User: What is the target, and where does the binder sit?

Advisor: It is a UPF0058 family protein from Natrialbaceae, possibly just one domain of it. The binder is a nanobody covering a largely hydrophobic helical surface and nearby loops. Every structure and outcome here is computed, with nothing measured in the lab.

User: Here are the sequences, numbered straight along each chain rather than by an antibody scheme.

Target: MKKQSLVYMHGLLVQIRNELRDCGDVPADAYGEYDERNVSPMSVHRRKGAHGEAIGLLGEGILRTIAHQRDENELEKRERPLPSRVDGWELPDQ

Starting nanobody: QVQLVESGGGLVQAGGSLRLSCAASGSTDNIIIEGWYRQAPGKQRELVAAIIFKDLTVYADSVKGRFTLSRDNAKNTVYLQMNSLKPEDTAVYYCNVLQNGIYWGQGTQVTVSS

Predicted structure:
Amino acid sequence: MKKQSLVYMHGLLVQIRNELRDCGDVPADAYGEYDERNVSPMSVHRRKGAHGEAIGLLGEGILRTIAHQRDENELEKRERPLPSRVDGWELPDQ
Amino acid sequence: QVQLVESGGGLVQAGGSLRLSCAASGSTDNIIIEGWYRQAPGKQRELVAAIIFKDLTVYADSVKGRFTLSRDNAKNTVYLQMNSLKPEDTAVYYCNVLQNGIYWGQGTQVTVSS
């Protein structure tokens, strides 16, 4: 995969994480490893492999946040409706 | 608007294998994440395995080396091959998709007897 595509995908995952933080709680340690690597989508001088690793760690954090917010919503479902869908997520063009 | 149908669950002896399927139908363009989660009674739902951007695969530490996630693009179906099953793998397994929203299947029971 081209580096430009990895950088874009990295940025999309950051947007998704930010939206999930706005929608509900995140697990305390979901993004610790991602943060420790200190590679952001703006780190365009870093190697393609660094962005690939960041995508894996950030993706894992997102996956755990989804599970966490599902459990939170199940408890709240006893008393209130589920939150709205998160709009605007799309894959990059090839 | 994605509908997810899980299948392949059941009862199996420890050491055995099962293959779970998650068939996605409807508007399946621009899927970002496809994955499997599981939830045992009294426990929180936890990640098992996922594919990110239809390419990068992530596994929970507890299933690495035993479970393999794969995808059939023509059928829009994700498979979870579960080998060397343990009683600790007993749970309801849920398919999940992140696209323009978060979508869940209804779950399929996997029971591993000793």

What touches what?

Advisor: The binder's CDR1 rests on target I16 and W89, its CDR2 spans target M9, L12, L13 and the stretch from I55 to L63, and its CDR3 meets target I16 and I66. Framework residues also reach target L63, I66, A67 and R70.

User: Could the CDR2 swaps D55S and V58I cost the binder some of its grip?

Advisor: No, the predicted grip tightens, and this mutant becomes the best design so far. Position 55 only grazes target M1 either way. Binder V58 lies against target E60, and the larger isoleucine also reaches L63. That added hydrophobic contact may help, though its effect can't be separated from removing the aspartate's charge.

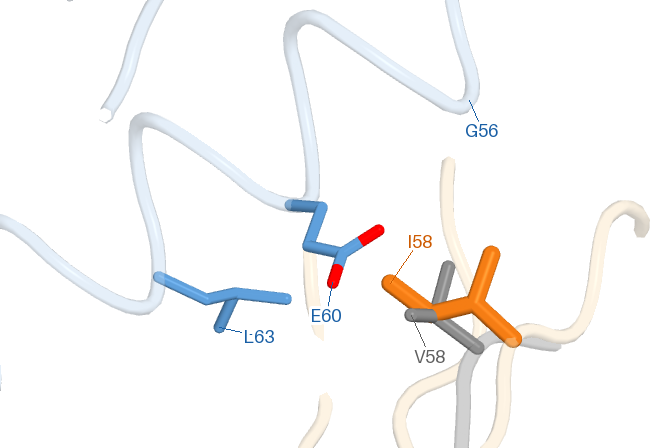
V58I near target G56, E60 and L63, with the old side chain gray, the new one orange and target residues blue. In every panel, a dashed line is a polar contact in that particular model; the text goes by what most predictions agree on, which may be fewer bonds.

User: Compare an I102E mutant with the best design so far: which binds more tightly?

Advisor: The best design so far, by a wide predicted margin. In CDR3, I102 nestles against target I66, L75 and L82, whereas the mutant has no reliable modelled placement. A carboxylate probably pays heavily for shedding water among those oily side chains.

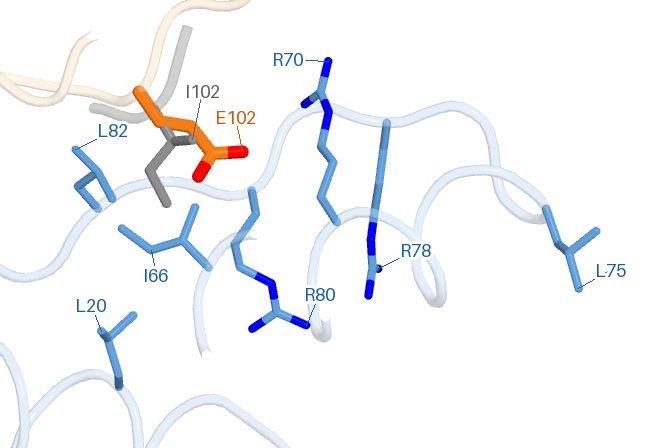
I102E with target I66, R70, L75 and L82.

User: Should L98S and I102F go into the affinity-maturation round?

Advisor: No, they are predicted to undermine binding badly. Binder L98, also in CDR3, leans on target I16 and I66, beside the patch I102 covers. The mutant can't be placed with confidence. Serine gives up hydrophobic surface and phenylalanine changes the shape, so either could be responsible.

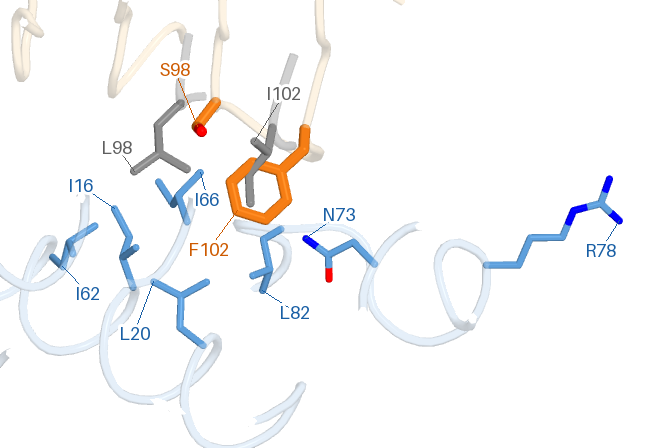
L98S and I102F with target I16, L20, I66 and L82.

User: Could N100K with I102F weaken the hold?

Advisor: Yes, the modelled hold loosens sharply. Binder N100 makes a backbone-to-backbone hydrogen bond with target L82, while lysine only skims that loop. F102 keeps target I66 and L75 but trades L82 for L20, and the binder shifts. Hydrophobic character alone may not suffice at 102, although the lysine clouds that inference.

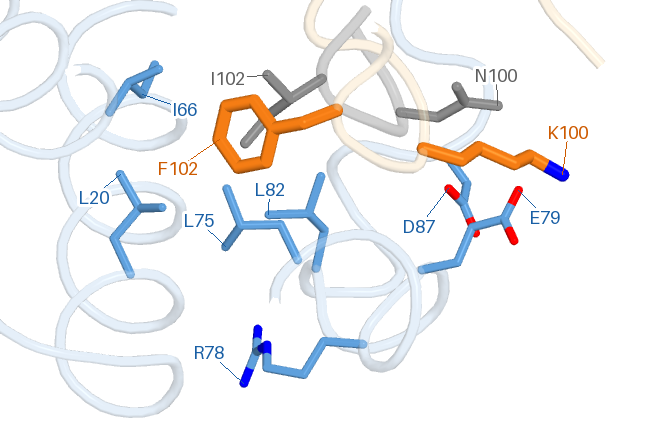
N100K and I102F with target L20, I66, L75, E79 and L82.

User: Which binds more tightly, a mutant with F53L and S55R or the best design so far?

Advisor: The best design so far is predicted to be much tighter. In CDR2, F53 covers target M9, L12 and L13; leucine keeps the first two and trades L13 for L91. Arginine presses on target M1 and M9, where serine hardly touched. Binder I32 also loses target L12, and binder L98 loses target I16. The pair may unsettle neighboring packing, but neither swap can be singled out.

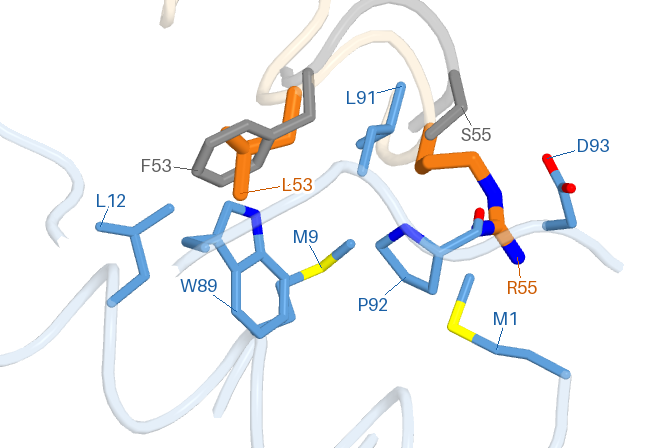
F53L and S55R near target M1, M9, L12 and L91, with the old binder laid onto the new pose.

User: Are F53T and I102R worth taking into maturation?

Advisor: No, the computed binding is far weaker. Both original residues cover hydrophobic patches, and no trustworthy pose emerges without them. Threonine offers less surface to target M9, L12 and L13, while arginine brings charge toward I66, L75 and L82. Both are plausible liabilities.

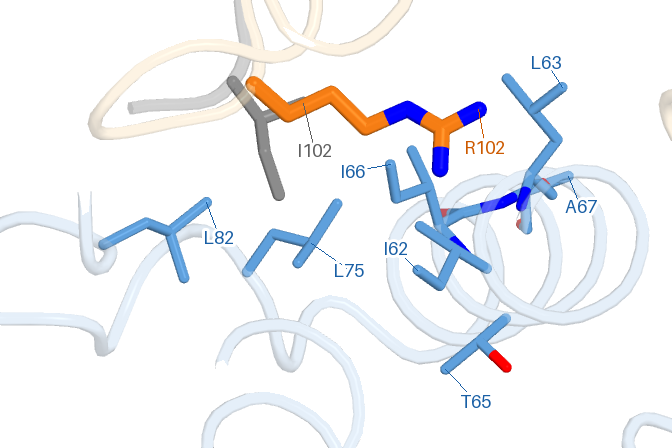
I102R near target I66, L75 and L82, with the mutant laid onto the earlier design's pose.

User: Could A50L and N100R cost some grip?

Advisor: Yes, a great deal in the prediction. Binder A50, in CDR2, already touches target L63 with just a methyl group, so leucine may crowd it. N100 supplies the backbone bond to target L82, but with the mutant's position uncertain, arginine's effect there is unknown.

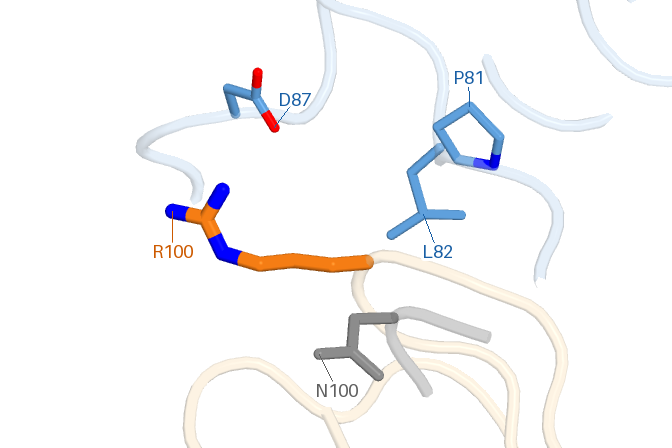
N100R with target P81, L82 and D87.

User: How does a mutant with I32L and F53L compare with the best design so far?

Advisor: The mutant is predicted to bind more tightly and takes its place. In CDR1, residue 32 keeps target I16 but releases L12. Binder L53 keeps target M9, L12 and L13 and adds W89. The pose shifts, bringing binder I52 onto target L63 and ending a close approach between two positive charges, binder R45 and target R70. The pair may allow better seating. F53L also appeared in the poor S55R mutant, so its partner seems to matter.

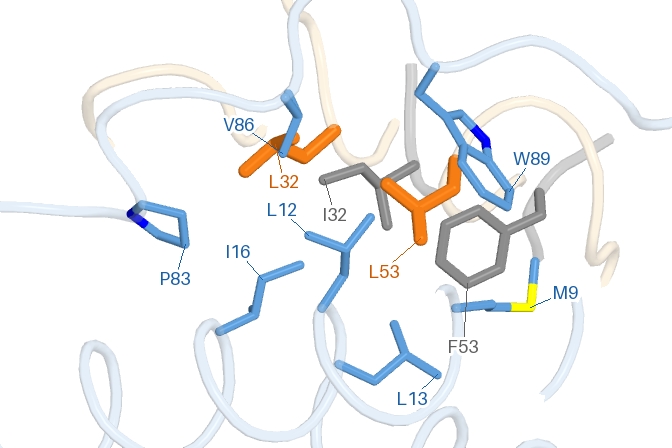
I32L and F53L with target M9, L12, L13, I16 and W89.

User: Should I33P go forward?

Advisor: No, it is expected to damage binding severely. Binder I33, in CDR1, only brushes target I62, L63 and I66, yet the mutant has no dependable pose. Such light contacts explain little. Proline restricts the backbone and removes its amide hydrogen, so it may distort the binder itself.

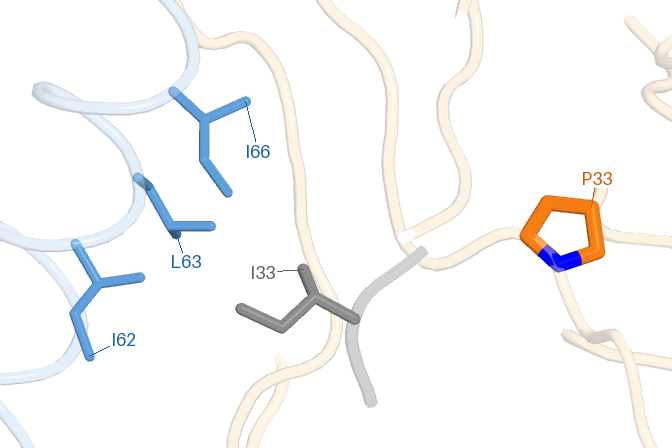
I33P near target I62, L63 and I66, with the mutant laid onto the earlier design's pose.

User: Could N96Y and G101S in CDR3 loosen the grip?

Advisor: Yes, the predicted grip falls steeply. Binder N96 just grazes target I66, and G101 just grazes target L82; the mutant finds no convincing placement. Tyrosine might be too bulky, or serine might alter the loop, but the contacts don't settle it.

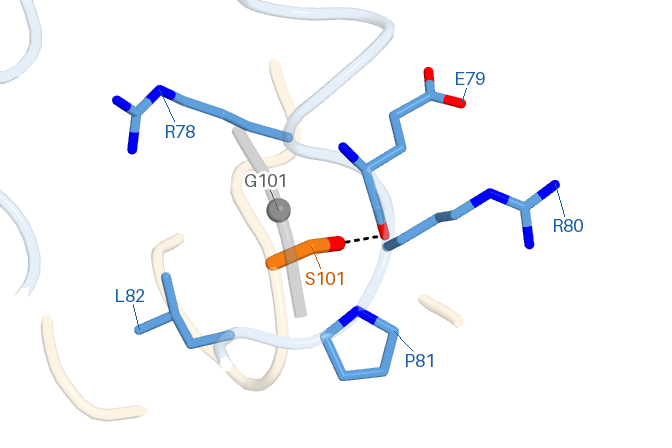
G101S with target R80, P81 and L82.

User: Which is tighter, a mutant with I52V and G101A or the best design so far?

Advisor: Neither; they look equivalent in the model, so the swaps aren't kept. In CDR2, the shorter valine retains target L63 but loses G59. Alanine brushes target L82 as glycine did, suggesting that 101 can accept a small side chain.

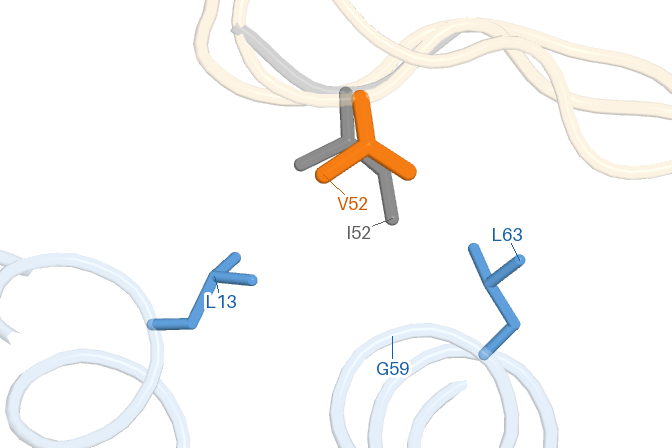
I52V with target L13, G59 and L63.

User: Does I52L belong in the maturation round?

Advisor: Yes, it is predicted to boost binding, and this is now the best design so far. Leucine touches target G59 and L63 just as isoleucine does, and binder I102 even loses target L20, so the contacts don't explain the gain. Branching farther from the backbone may fit this helix surface better.

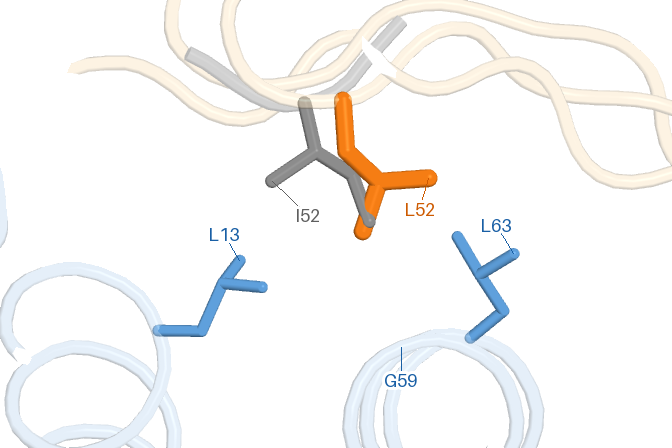
I52L with target L13, G59 and L63.

User: Could K54R and N100R cost the binder grip?

Advisor: No, the modelled grip stays about the same, and neither is kept. In CDR2, arginine retains the lysine's contact with target L91 and adds P92. N100 by now only skims target R80, P81 and L82, while R100 makes a backbone hydrogen bond with target E76. These gains may be offset by binder R45 losing its bond to target A67. Since arginine is tolerated at 100 here, A50L becomes the likelier culprit in their earlier pairing.

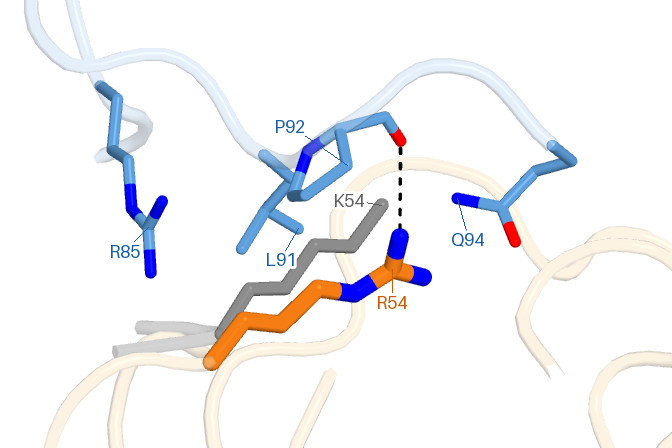
K54R with target L91, P92 and Q94.

User: Compare L53F with the best design so far: which holds more tightly?

Advisor: The best design so far, as the mutant's predicted binding is weaker. Both side chains touch target M9, L12 and L13, but only leucine reaches L91. With phenylalanine, binder L32 also loses target I16, and binder L52 loses target G59. This lone swap supports leucine in the present setting, perhaps because the rigid ring keeps its neighbors from settling.

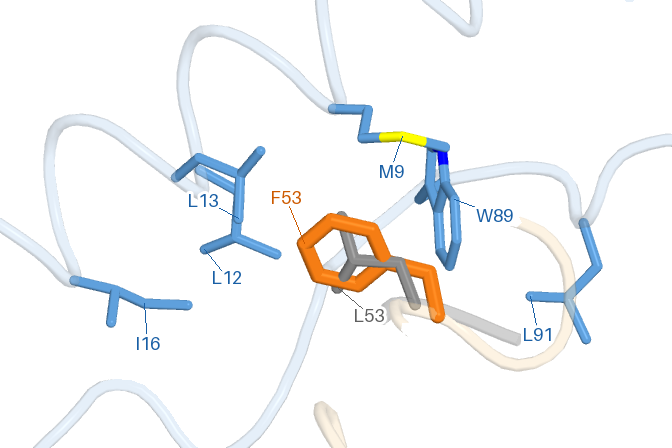
L53F with target M9, L12, L13, I16 and L91.

User: Should L32I and N100G go into maturation?

Advisor: No, they are computed to weaken binding greatly. Residue 32 keeps target I16 but exchanges hydrophobic L82 for polar S84. Glycine restores the backbone bond from 100 to target L82, yet binder R45 loses its bond to target A67. Poorer packing or a floppier CDR3 could be responsible.

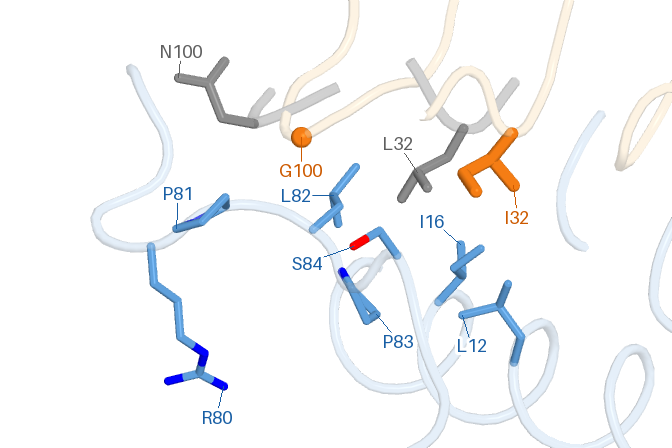
L32I and N100G with target I16, L82, P83 and S84.

User: Could L32F and A50I loosen the hold?

Advisor: Yes, the expected hold is far looser. Binder L32 contacts target I16 and L82, and A50 contacts target L63; with both enlarged, the model can't place the binder reliably. Crowding at 50 would echo the A50L mutant, though neither enlargement there is tested alone.

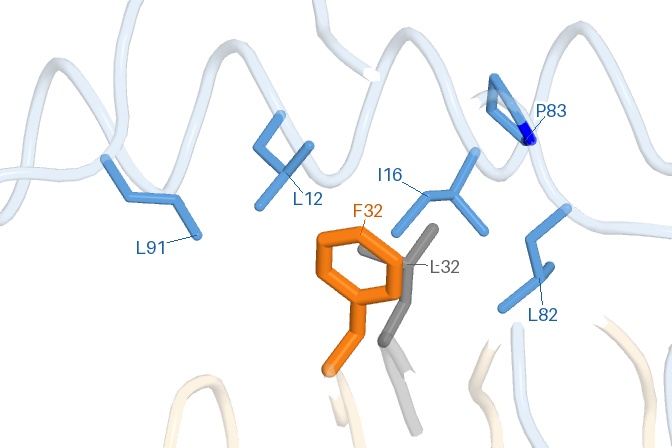
L32F with target L12, I16, L82 and L91.

User: Which binds more tightly, a mutant with N100I and I102V or the best design so far?

Advisor: The best design so far, by a large predicted margin. I100 lies against target L82, which asparagine only skims. However, V102 holds no consistent contact, where isoleucine meets target I66, Q69 and L75. Valine may be too short, though the swap at 100 could also move the loop.

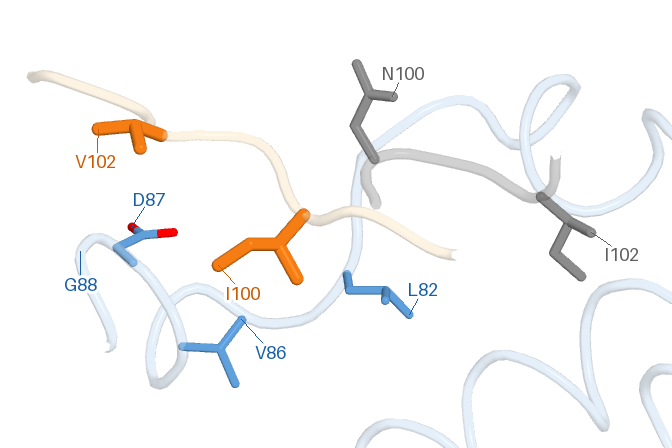
N100I and I102V near target L82, V86 and D87, with the old binder laid onto the new pose.

User: Which design comes out best overall?

Advisor: The one carrying I32L, I52L, F53L, D55S and V58I. It is predicted to bind far better than the start, with a confidently modelled interface.

Final nanobody: QVQLVESGGGLVQAGGSLRLSCAASGSTDNILIEGWYRQAPGKQRELVAAILLKSLTIYADSVKGRFTLSRDNAKNTVYLQMNSLKPEDTAVYYCNVLQNGIYWGQGTQVTVSS

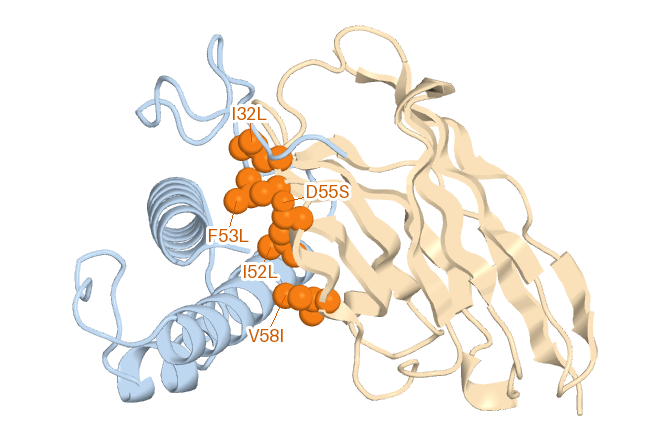
The final complex, with the target pale blue, the binder pale orange and side chains that differ from the start as orange spheres.

User: What does this target want from a binder?

Advisor: The predictions favor closely fitted aliphatic side chains. Binder L47, A50, L52 and I58 gather around target L63, with leucine preferred at 52. Binder L53 covers target M9, L12, L13 and L91, and does better than phenylalanine. Binder L32 meets target I16 and L82, and binder L98 also rests on L82. Binder I102 covers target I66, Q69 and L75, and every mutant replacing it fares much worse. In the framework, W104 adds packing on target I66, while Y37 and R45 hydrogen-bond to the target backbone at L63, A67 and Q69.

The clearest things to avoid are glutamate at 102 and proline at 33. Paired swaps also caution against other replacements at 102, bulk at 32, 50 or 96, small polar residues at 53 or 98, and arginine at 55. Positions 54, 100 and 101 tolerate some changes, but show no predicted gain from them.